Researcher: Let's begin with the target and the design as it stands. What are we looking at?

Modeller: The target is an IS200/IS605 family transposase from Prevotellaceae, possibly only one domain of it. Its sequence is: MSYTQLMYHIVIGTRSHRPVIDQNYERELYSYILSFTKNKNGHLYRVGGMPNHVHLLVGLPSTLTVADFVRMLKISTNNFMKEHQPEFPMFEGWRSEYFAATCSLREKDKIIEYIKNQKTHHAKVCFKDELKQLLEEYGISYNEDYL

The binder is a 79-residue helical miniprotein, and it begins as: SEEVEAKVKRMRRLIRSYAKANGFSEEERKNIEQAFDAMAAAFVSGDPSGRDSLLQFGSKLDDGMKMLIEFFLEEVEAD

Folding the sequences together gives this model.
Amino acid sequence: MSYTQLMYHIVIGTRSHRPVIDQNYERELYSYILSFTKNKNGHLYRVGGMPNHVHLLVGLPSTLTVADFVRMLKISTNNFMKEHQPEFPMFEGWRSEYFAATCSLREKDKIIEYIKNQKTHHAKVCFKDELKQLLEEYGISYNEDYL
Amino acid sequence: SEEVEAKVKRMRRLIRSYAKANGFSEEERKNIEQAFDAMAAAFVSGDPSGRDSLLQFGSKLDDGMKMLIEFFLEEVEAD
Repeated sequence: MSYTQLMYHIVIGTRSHRPVIDQNYERELYSYILSFTKNKNGHLYRVGGMPNHVHLLVGLPSTLTVADFVRMLKISTNNFMKEHQPEFPMFEGWRSEYFAATCSLREKDKIIEYIKNQKTHHAKVCFKDELKQLLEEYGISYNEDYL
Repeated sequence: SEEVEAKVKRMRRLIRSYAKANGFSEEERKNIEQAFDAMAAAFVSGDPSGRDSLLQFGSKLDDGMKMLIEFFLEEVEAD
């Protein structure tokens, strides 16, 4: 018997950072992600974002890698948005790259608040700059030209 | 207002969809929708306990329902 708490802050972006997730319909996408996560035996603590990217704070079982979860999430949400073409007419897929970082229980509430406040945050900060800040905060090497 | 009524209607549809996808029975889904409608009407009309009633309602069902209700509150309160 194993006792695990594996919590991740995950960020995925739309292809070319195009702002194609209509804010009038984003909650339909978020509700779908919630159900998807439960189906994978994960626990979604919060989802939110902007028209060009989505943040998740999610707990995953030890039997499911972050890479597999993100891959399946992208496939499933891509199909969902294509089936809902009238609501998401310009969606052309997700970027292949994603951000993921482990989080402690002490960080949980702070990250939930950060995700809740995405609209306010991006009044001043574009997604590329947010991504740079996250990568630097977590000590992840990156090539700025590929952000 | 018409804009707030549209938000209530949209959230009712999301709650119904979520409940169906997550194993709530037809009777449970009916009760959930009726309860949401009553509490949302109270909240929209300015009942001072409306916000907390909605959050408690969501929390008693499951964490996902609580999150959908938080989305609703945030959307209505943003105006």

Researcher: How does it sit?

Modeller: Two of its helices do most of the work, the first and the fourth. They lie against a target helix running from about Arg27 to Lys38 and a neighbouring strand, His43 to Val47. That surface is rich in positive charge, with some greasy patches. On the binder's helix 4, Met67, Leu68 and Phe71 cover the patches, while Glu70, Glu74 and Glu75 pair with target arginines. On helix 1, Leu14, Tyr18 and Asn22 touch the target helix, and Asp62, in a loop, pairs with target Lys38. Keep in mind that everything said here about structure or binding is computed, and nothing has been measured.

Researcher: The first mutant carries two mutations, Y18E and E74Q. Tyr18 packs on target Leu34 and hydrogen-bonds to target Lys38; Glu74 forms a salt bridge with target Arg46. Beneficial, detrimental or neutral?

Modeller: Detrimental, by prediction, so the parent stays. The model doesn't settle on a placement for either new side chain, so there are no new contacts to read. Gln74 has no charge to offer Arg46, which probably hurts, but the pair can't tell us how the blame divides.

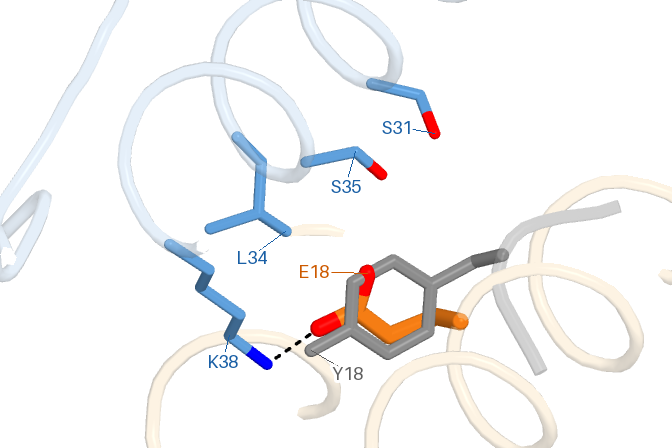
Close-up of Y18E, with the old side chain in gray, the new one in orange and the target's Ser31, Leu34, Ser35 and Lys38 in blue. Throughout, dashed lines are the polar contacts of just the one model drawn; the text goes by what most predictions agree on, which may be fewer bonds.

Researcher: Then take E74Q alone, on the same parent. The old contact is that salt bridge from helix 4 to target Arg46. Is the mutation a step backward?

Modeller: Yes, the predicted binding worsens, and the parent is unchanged. Gln74's position is again uncertain. Glutamine is close to glutamate in size but neutral, so the lost charge is the likely reason.

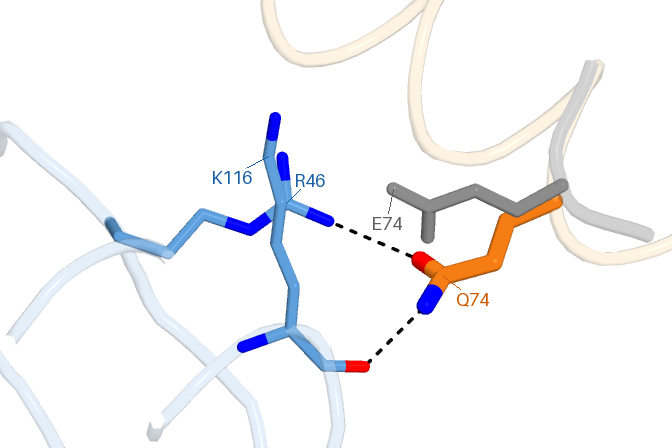
Close-up of E74Q, with the target's Arg46 and Lys116 drawn.

Researcher: Next, M67S with E75D, both on helix 4. Met67 packs on target Leu34, Leu44, Tyr45 and Arg46; Glu75 packs on target Arg27 and forms a salt bridge with it. Does this mutant bind more tightly or more loosely than the parent?

Modeller: More loosely, the predictions say, and the parent is kept. Neither new contact can be read reliably. Serine is small and polar, so it probably can't replace methionine's greasy cover, though this mutant alone doesn't separate the two mutations.

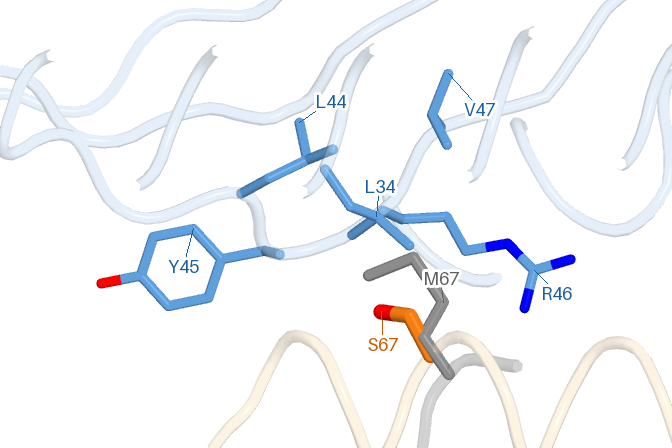
Close-up of M67S, with the target's Leu34, Leu44, Tyr45, Arg46 and Val47 drawn.

Researcher: A78R comes next, near the end of helix 4. Ala78 has no steady contact with the target. How would you label it?

Modeller: Neutral, as modelled, so the parent stays. Arg78 only grazes target Lys119. Both are positively charged, so little attraction is expected there.

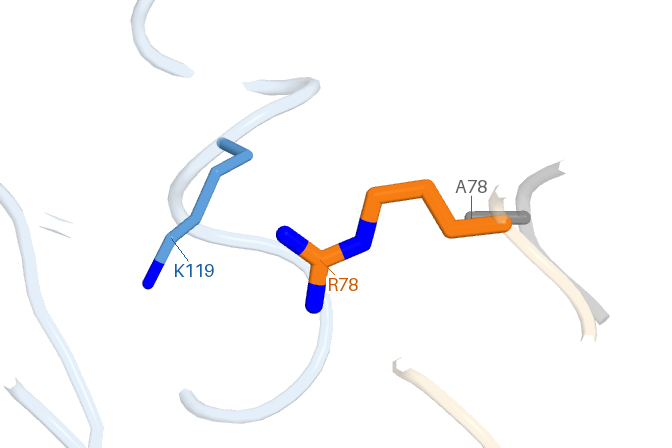
Close-up of A78R, with the target's Lys119 drawn.

Researcher: And G50A, on helix 3? Gly50 doesn't touch the target either. Would that be a step backward?

Modeller: No, more like standing still: predicted binding is about the same, and the parent is retained. Ala50 makes no steady contact, which fits a position away from the interface.

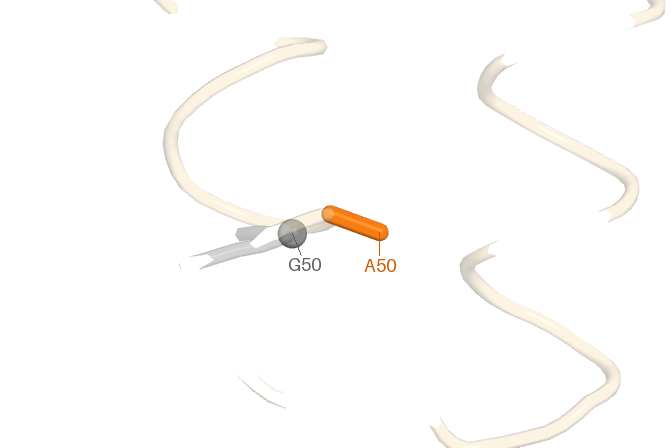
Close-up of G50A, where no target residue is close enough to be drawn.

Researcher: Now D62S, in the loop before helix 4. Asp62 holds target Lys38 through a salt bridge. Is the mutant tighter or looser?

Modeller: Much looser, by prediction, and the parent stands. Ser62 has no dependable placement in the model. Serine carries no charge, so it can't form that salt bridge, which probably accounts for at least part of the loss.

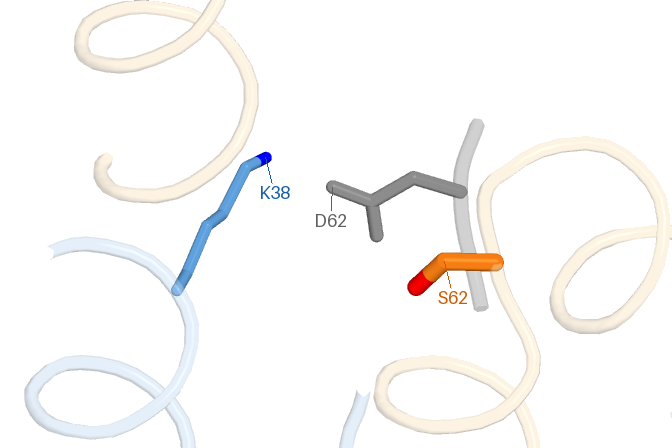
Close-up of D62S, with the target's Lys38 drawn.

Researcher: Let's try E75D by itself. Glu75 both packs on target Arg27 and pairs with its charge. Which label fits?

Modeller: Beneficial, and by a large predicted margin, so this mutant becomes the parent. Asp75 keeps the salt bridge with Arg27. The binder's Arg10 also gains contacts: a hydrogen bond to the backbone of target Asn24, packing on Arg27 and a salt bridge with target Glu28. Aspartate keeps the charge on a shorter side chain, which may leave more room for Arg10. The result also points to M67S as the harmful half of the earlier pair.

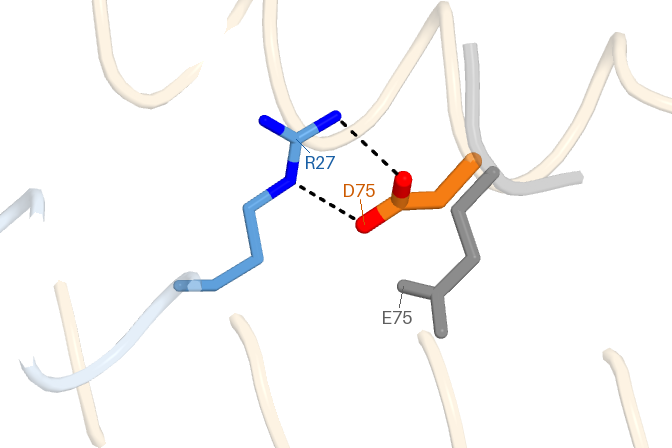
Close-up of E75D, with the target's Arg27 drawn.

Researcher: On that new parent, N22S. Asn22, on helix 1, hydrogen-bonds to target Ser35 and packs on target Lys38. A step backward?

Modeller: No, a step forward in the predictions, and the mutant is carried on as the parent. Yet Ser22 keeps only the packing on Lys38 and loses the hydrogen bond, so the contacts don't explain the gain.

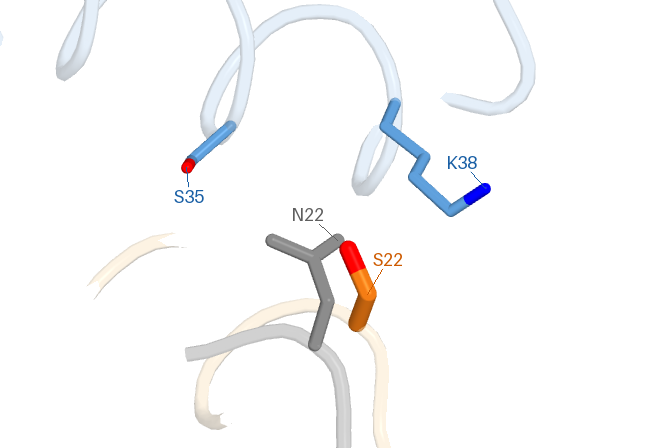
Close-up of N22S, with the target's Ser35 and Lys38 drawn.

Researcher: Next is a double mutant, L61I with F71L. Leu61, on helix 3, has no steady target contact; Phe71, on helix 4, packs on target Arg27, Tyr30 and Arg46. Tighter or looser than the parent?

Modeller: Far looser, as predicted, so the parent remains. Ile61 still touches nothing on the target. Leu71 keeps Arg27 and Tyr30 but loses Arg46. Nearby, Met67 trades target Tyr45 for Val47, and Asp63 gains a hydrogen bond to target His43. Losing the aromatic ring at 71 is a plausible cause, but two mutations changed together.

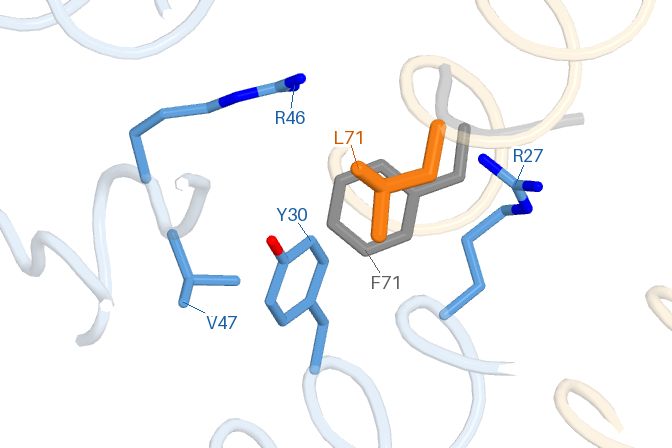
Close-up of F71L, made alongside L61I, with the target's Arg27, Tyr30, Arg46 and Val47 drawn.

Researcher: So F71L alone, with the same three old contacts. Beneficial, detrimental or neutral?

Modeller: Detrimental, with a large predicted loss, and the parent is kept. Leu71 now merely brushes Arg46. Met67 again swaps Tyr45 for Val47, and Glu74 loses a salt bridge with Arg27. F71L is damaging without L61I, probably because leucine lacks phenylalanine's broad, flat ring.

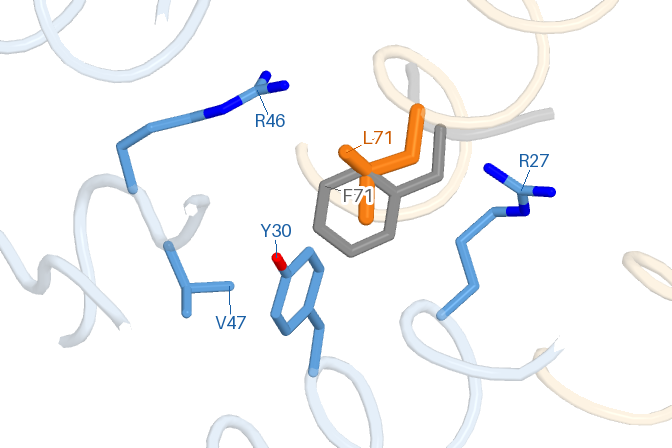
Close-up of F71L made alone, with the target's Arg27, Tyr30, Arg46 and Val47 drawn.

Researcher: One turn earlier on helix 4, L68V. Leu68 packs on target Ser31 and Leu34. Would this be a step backward?

Modeller: Yes, a long one: binding is predicted to be far worse, and the parent holds. Val68 has only faint contact with the same two residues, although Tyr18 now packs on target Ser35. Valine is shorter, so it probably fills the space less well.

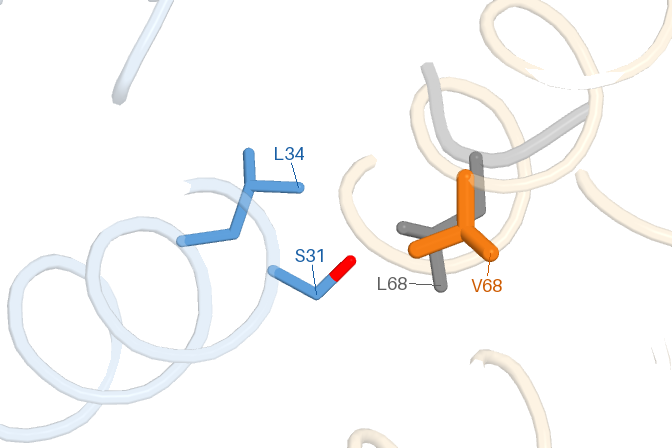
Close-up of L68V, with the target's Ser31 and Leu34 drawn.

Researcher: Over to helix 1, with L14Y. Leu14 packs on target Arg27, Glu28 and Ser31. Does tyrosine bind more tightly or more loosely?

Modeller: More loosely, according to the model, so there's no new parent. Tyr14 packs on Glu28 and Ser31 and hydrogen-bonds to Glu28, but Arg27 is lost. Arg10 also gives up its contacts with Asn24 and Arg27, and Asp62 its salt bridge with Lys38. Tyrosine's bulk may be what disturbs these neighbours.

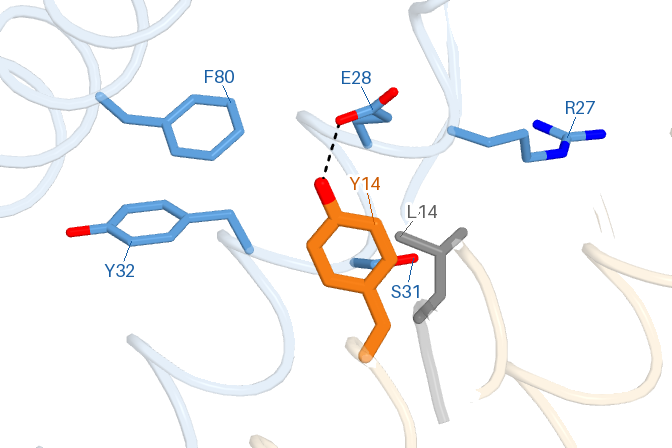
Close-up of L14Y, with the target's Arg27, Glu28, Ser31, Tyr32 and Phe80 drawn.

Researcher: Same position, different chemistry: L14E, together with E70Q. Leu14's contacts are as before, and Glu70, on helix 4, pairs with target Arg46. What's the label?

Modeller: Detrimental, and strongly so by prediction; the parent stays. Glu14 does gain a salt bridge with Arg27 and a hydrogen bond to Ser31. Against that, Gln70 hardly reaches Arg46, and Arg13 loses a salt bridge with Glu28. Neutral glutamine can't replace glutamate's charge, which may contribute, but the shares of the two mutations remain unknown.

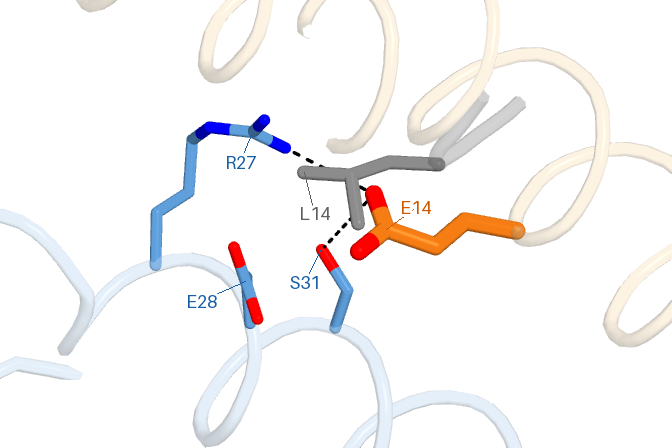
Close-up of L14E, with the target's Arg27, Glu28 and Ser31 drawn.

Researcher: Back to 71, now with F71I. The old ring packs on target Arg27, Tyr30 and Arg46. Is isoleucine a step backward?

Modeller: Yes, predicted binding drops sharply, and the parent is unchanged. Ile71 packs only on Arg27. Glu74 loses its salt bridge with Arg27, and Arg10 ends up near that same arginine, like charge facing like. As with leucine, the missing aromatic ring is the likely reason.

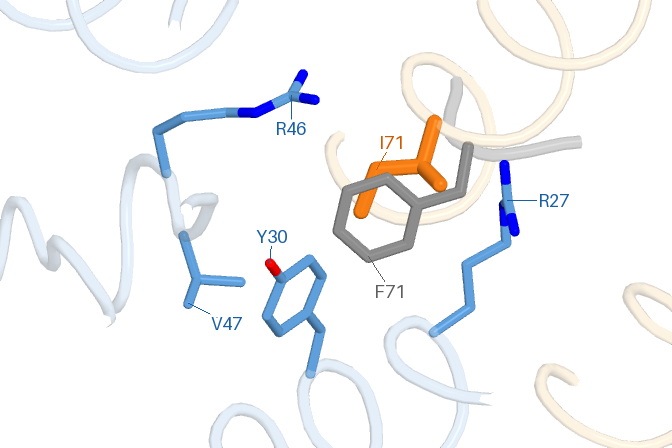
Close-up of F71I, with the target's Arg27, Tyr30, Arg46 and Val47 drawn.

Researcher: Another helix 4 pair: L68V with E74K. Leu68 covers target Ser31 and Leu34; Glu74 has salt bridges with target Arg27 and Arg46. Tighter or looser?

Modeller: Much looser, the predictions suggest, so the parent carries on. Val68 keeps both its contacts this time, while Lys74 sits near Arg46, positive against positive. That repulsion probably adds to the harm, but L68V alone is already predicted to be costly, so E74K's share is unclear.

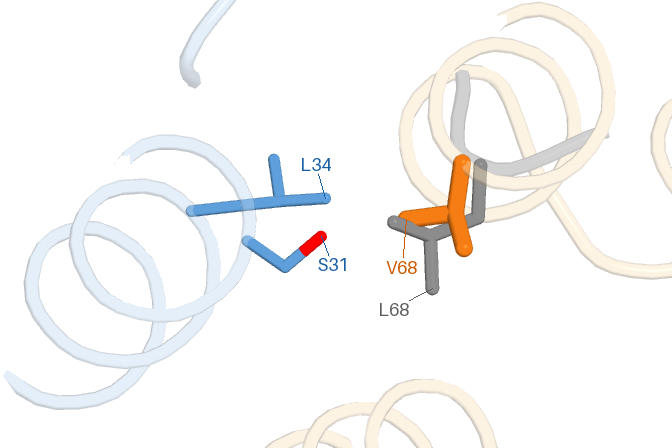
Close-up of L68V, made alongside E74K, with the target's Ser31 and Leu34 drawn.

Researcher: Then L14N with A78R. Leu14 packs on target Arg27, Glu28 and Ser31, and Ala78 touches nothing steadily. Which label?

Modeller: Beneficial, by prediction, and this double mutant becomes the parent. Asn14 hydrogen-bonds to Glu28 and packs on Ser31. Arg78 hydrogen-bonds to the backbone of target Gln23, despite lying near like-charged Arg27. There are losses too, including the Asp62 salt bridge with Lys38. The new polar contacts may help, but the credit can't be divided: A78R was neutral on the starting design, and L14N hasn't been seen alone.

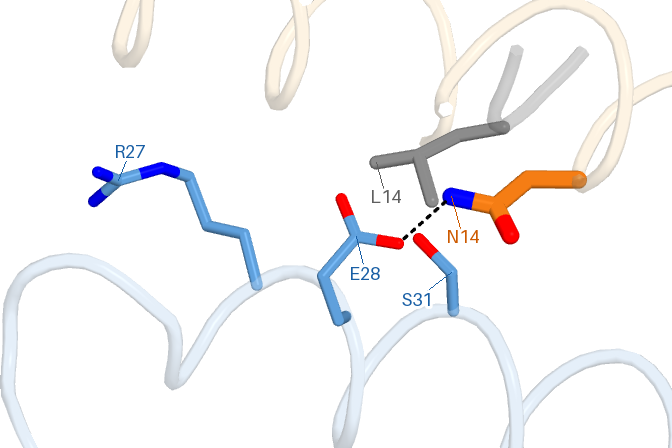
Close-up of L14N, with the target's Arg27, Glu28 and Ser31 drawn.

Researcher: On this parent, F24W with A35Q, in a loop and on helix 2. Neither old residue has a steady target contact. A step backward?

Modeller: No, it's predicted to stand still, and the parent stays. Neither new side chain reaches the target, which fits the flat result. The one gain is Ala21 packing on target Ser35.

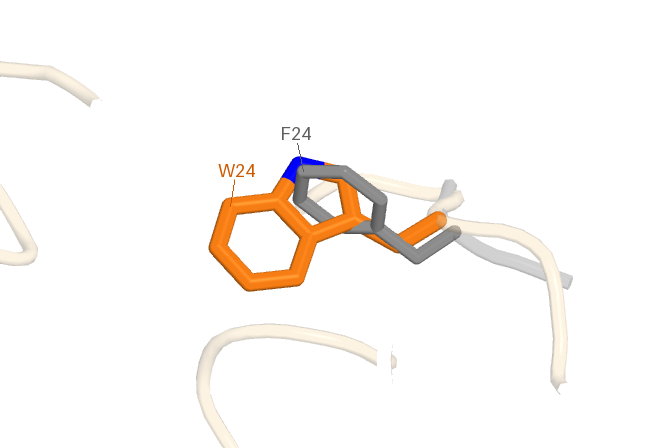
Close-up of F24W, where no target residue is close enough to be drawn.

Researcher: Now E74V with D75L. In this parent Glu74 only skims target Arg27, while Asp75 packs on Arg27 and forms a salt bridge with it, close to target Glu28. Tighter or looser?

Modeller: Far looser, by prediction, and the parent is retained. The modelled interface is too uncertain to give new contacts. Two negative charges beside an arginine have become greasy side chains, a likely reason for the loss, though the mutations aren't separated.

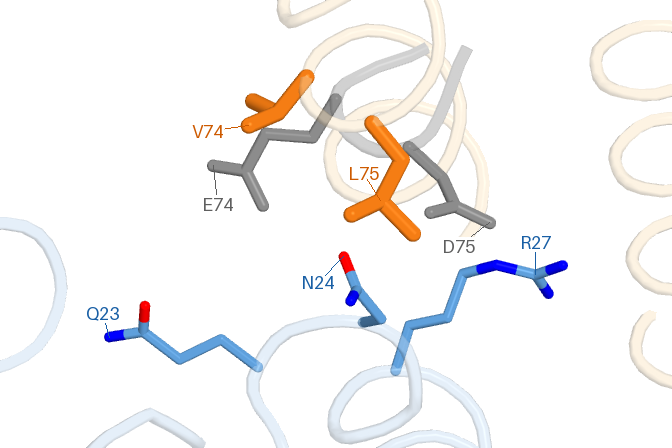
Close-up of D75L and E74V, with the target's Gln23, Asn24 and Arg27 drawn.

Researcher: And M11W, on helix 1? Met11 has only slight contact with target Ser31. What label does it get?

Modeller: Neutral in the predictions, so the parent is unchanged. Trp11 packs on Arg27 and Ser31, but Arg10 loses its packing on Glu28 and Met67 its packing on Leu44. The gains and losses may roughly cancel.

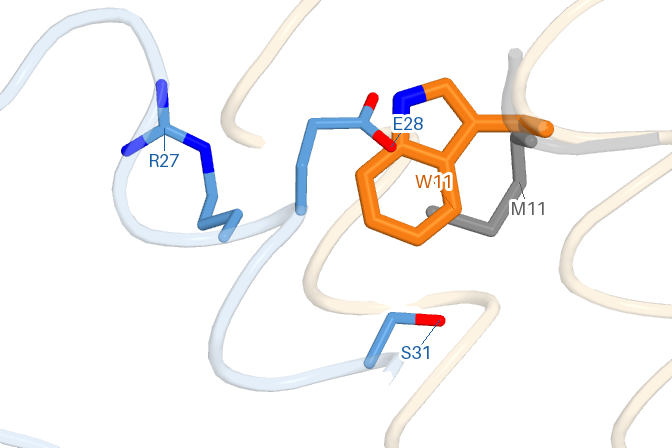
Close-up of M11W, with the target's Arg27, Glu28 and Ser31 drawn.

Researcher: So which design is best overall?

Modeller: The parent carrying L14N, N22S, E75D and A78R, which is predicted to bind far better than the starting design. Its sequence is: SEEVEAKVKRMRRNIRSYAKASGFSEEERKNIEQAFDAMAAAFVSGDPSGRDSLLQFGSKLDDGMKMLIEFFLEDVERD

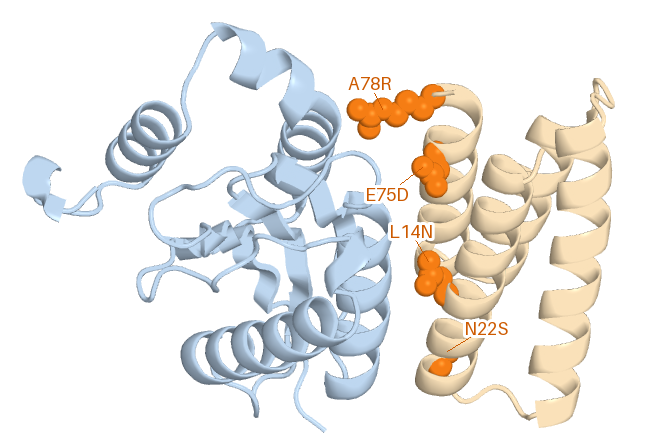
The whole final complex, with the target in pale blue, the binder in pale orange and the side chains that differ from the start as orange spheres.

Researcher: What does this target want from a binder?

Modeller: The predictions favor a greasy ridge on helix 4 flanked by negative charge. Position 71 wants phenylalanine, since leucine and isoleucine both cost a great deal. Position 68 wants leucine rather than shorter valine. Met67 looks worth keeping, because serine failed even beside the helpful E75D.

Around target Arg27 and Arg46, keep acids. Aspartate beats glutamate at 75, and glutamate beats glutamine at 74. Glu70 pairs with Arg46, but its replacement was tested only in a pair.

On helix 1, position 14 tolerates asparagine, at least alongside Arg78, while tyrosine did worse, and so did glutamate when paired with E70Q. Tyrosine also hydrogen-bonds to Glu28, so that bond alone isn't enough. Serine is favored at 22 for reasons the contacts don't show. Keep Tyr18, with the caution that its replacement was never isolated. Asp62 mattered in the starting design, though its salt bridge is absent from the final one.

Above all, avoid trimming the greasy side chains at 68 and 71, or removing the negative charge that faces the target's arginines. Changes away from the interface, as at 50 or at 24 and 35 together, are predicted to matter little.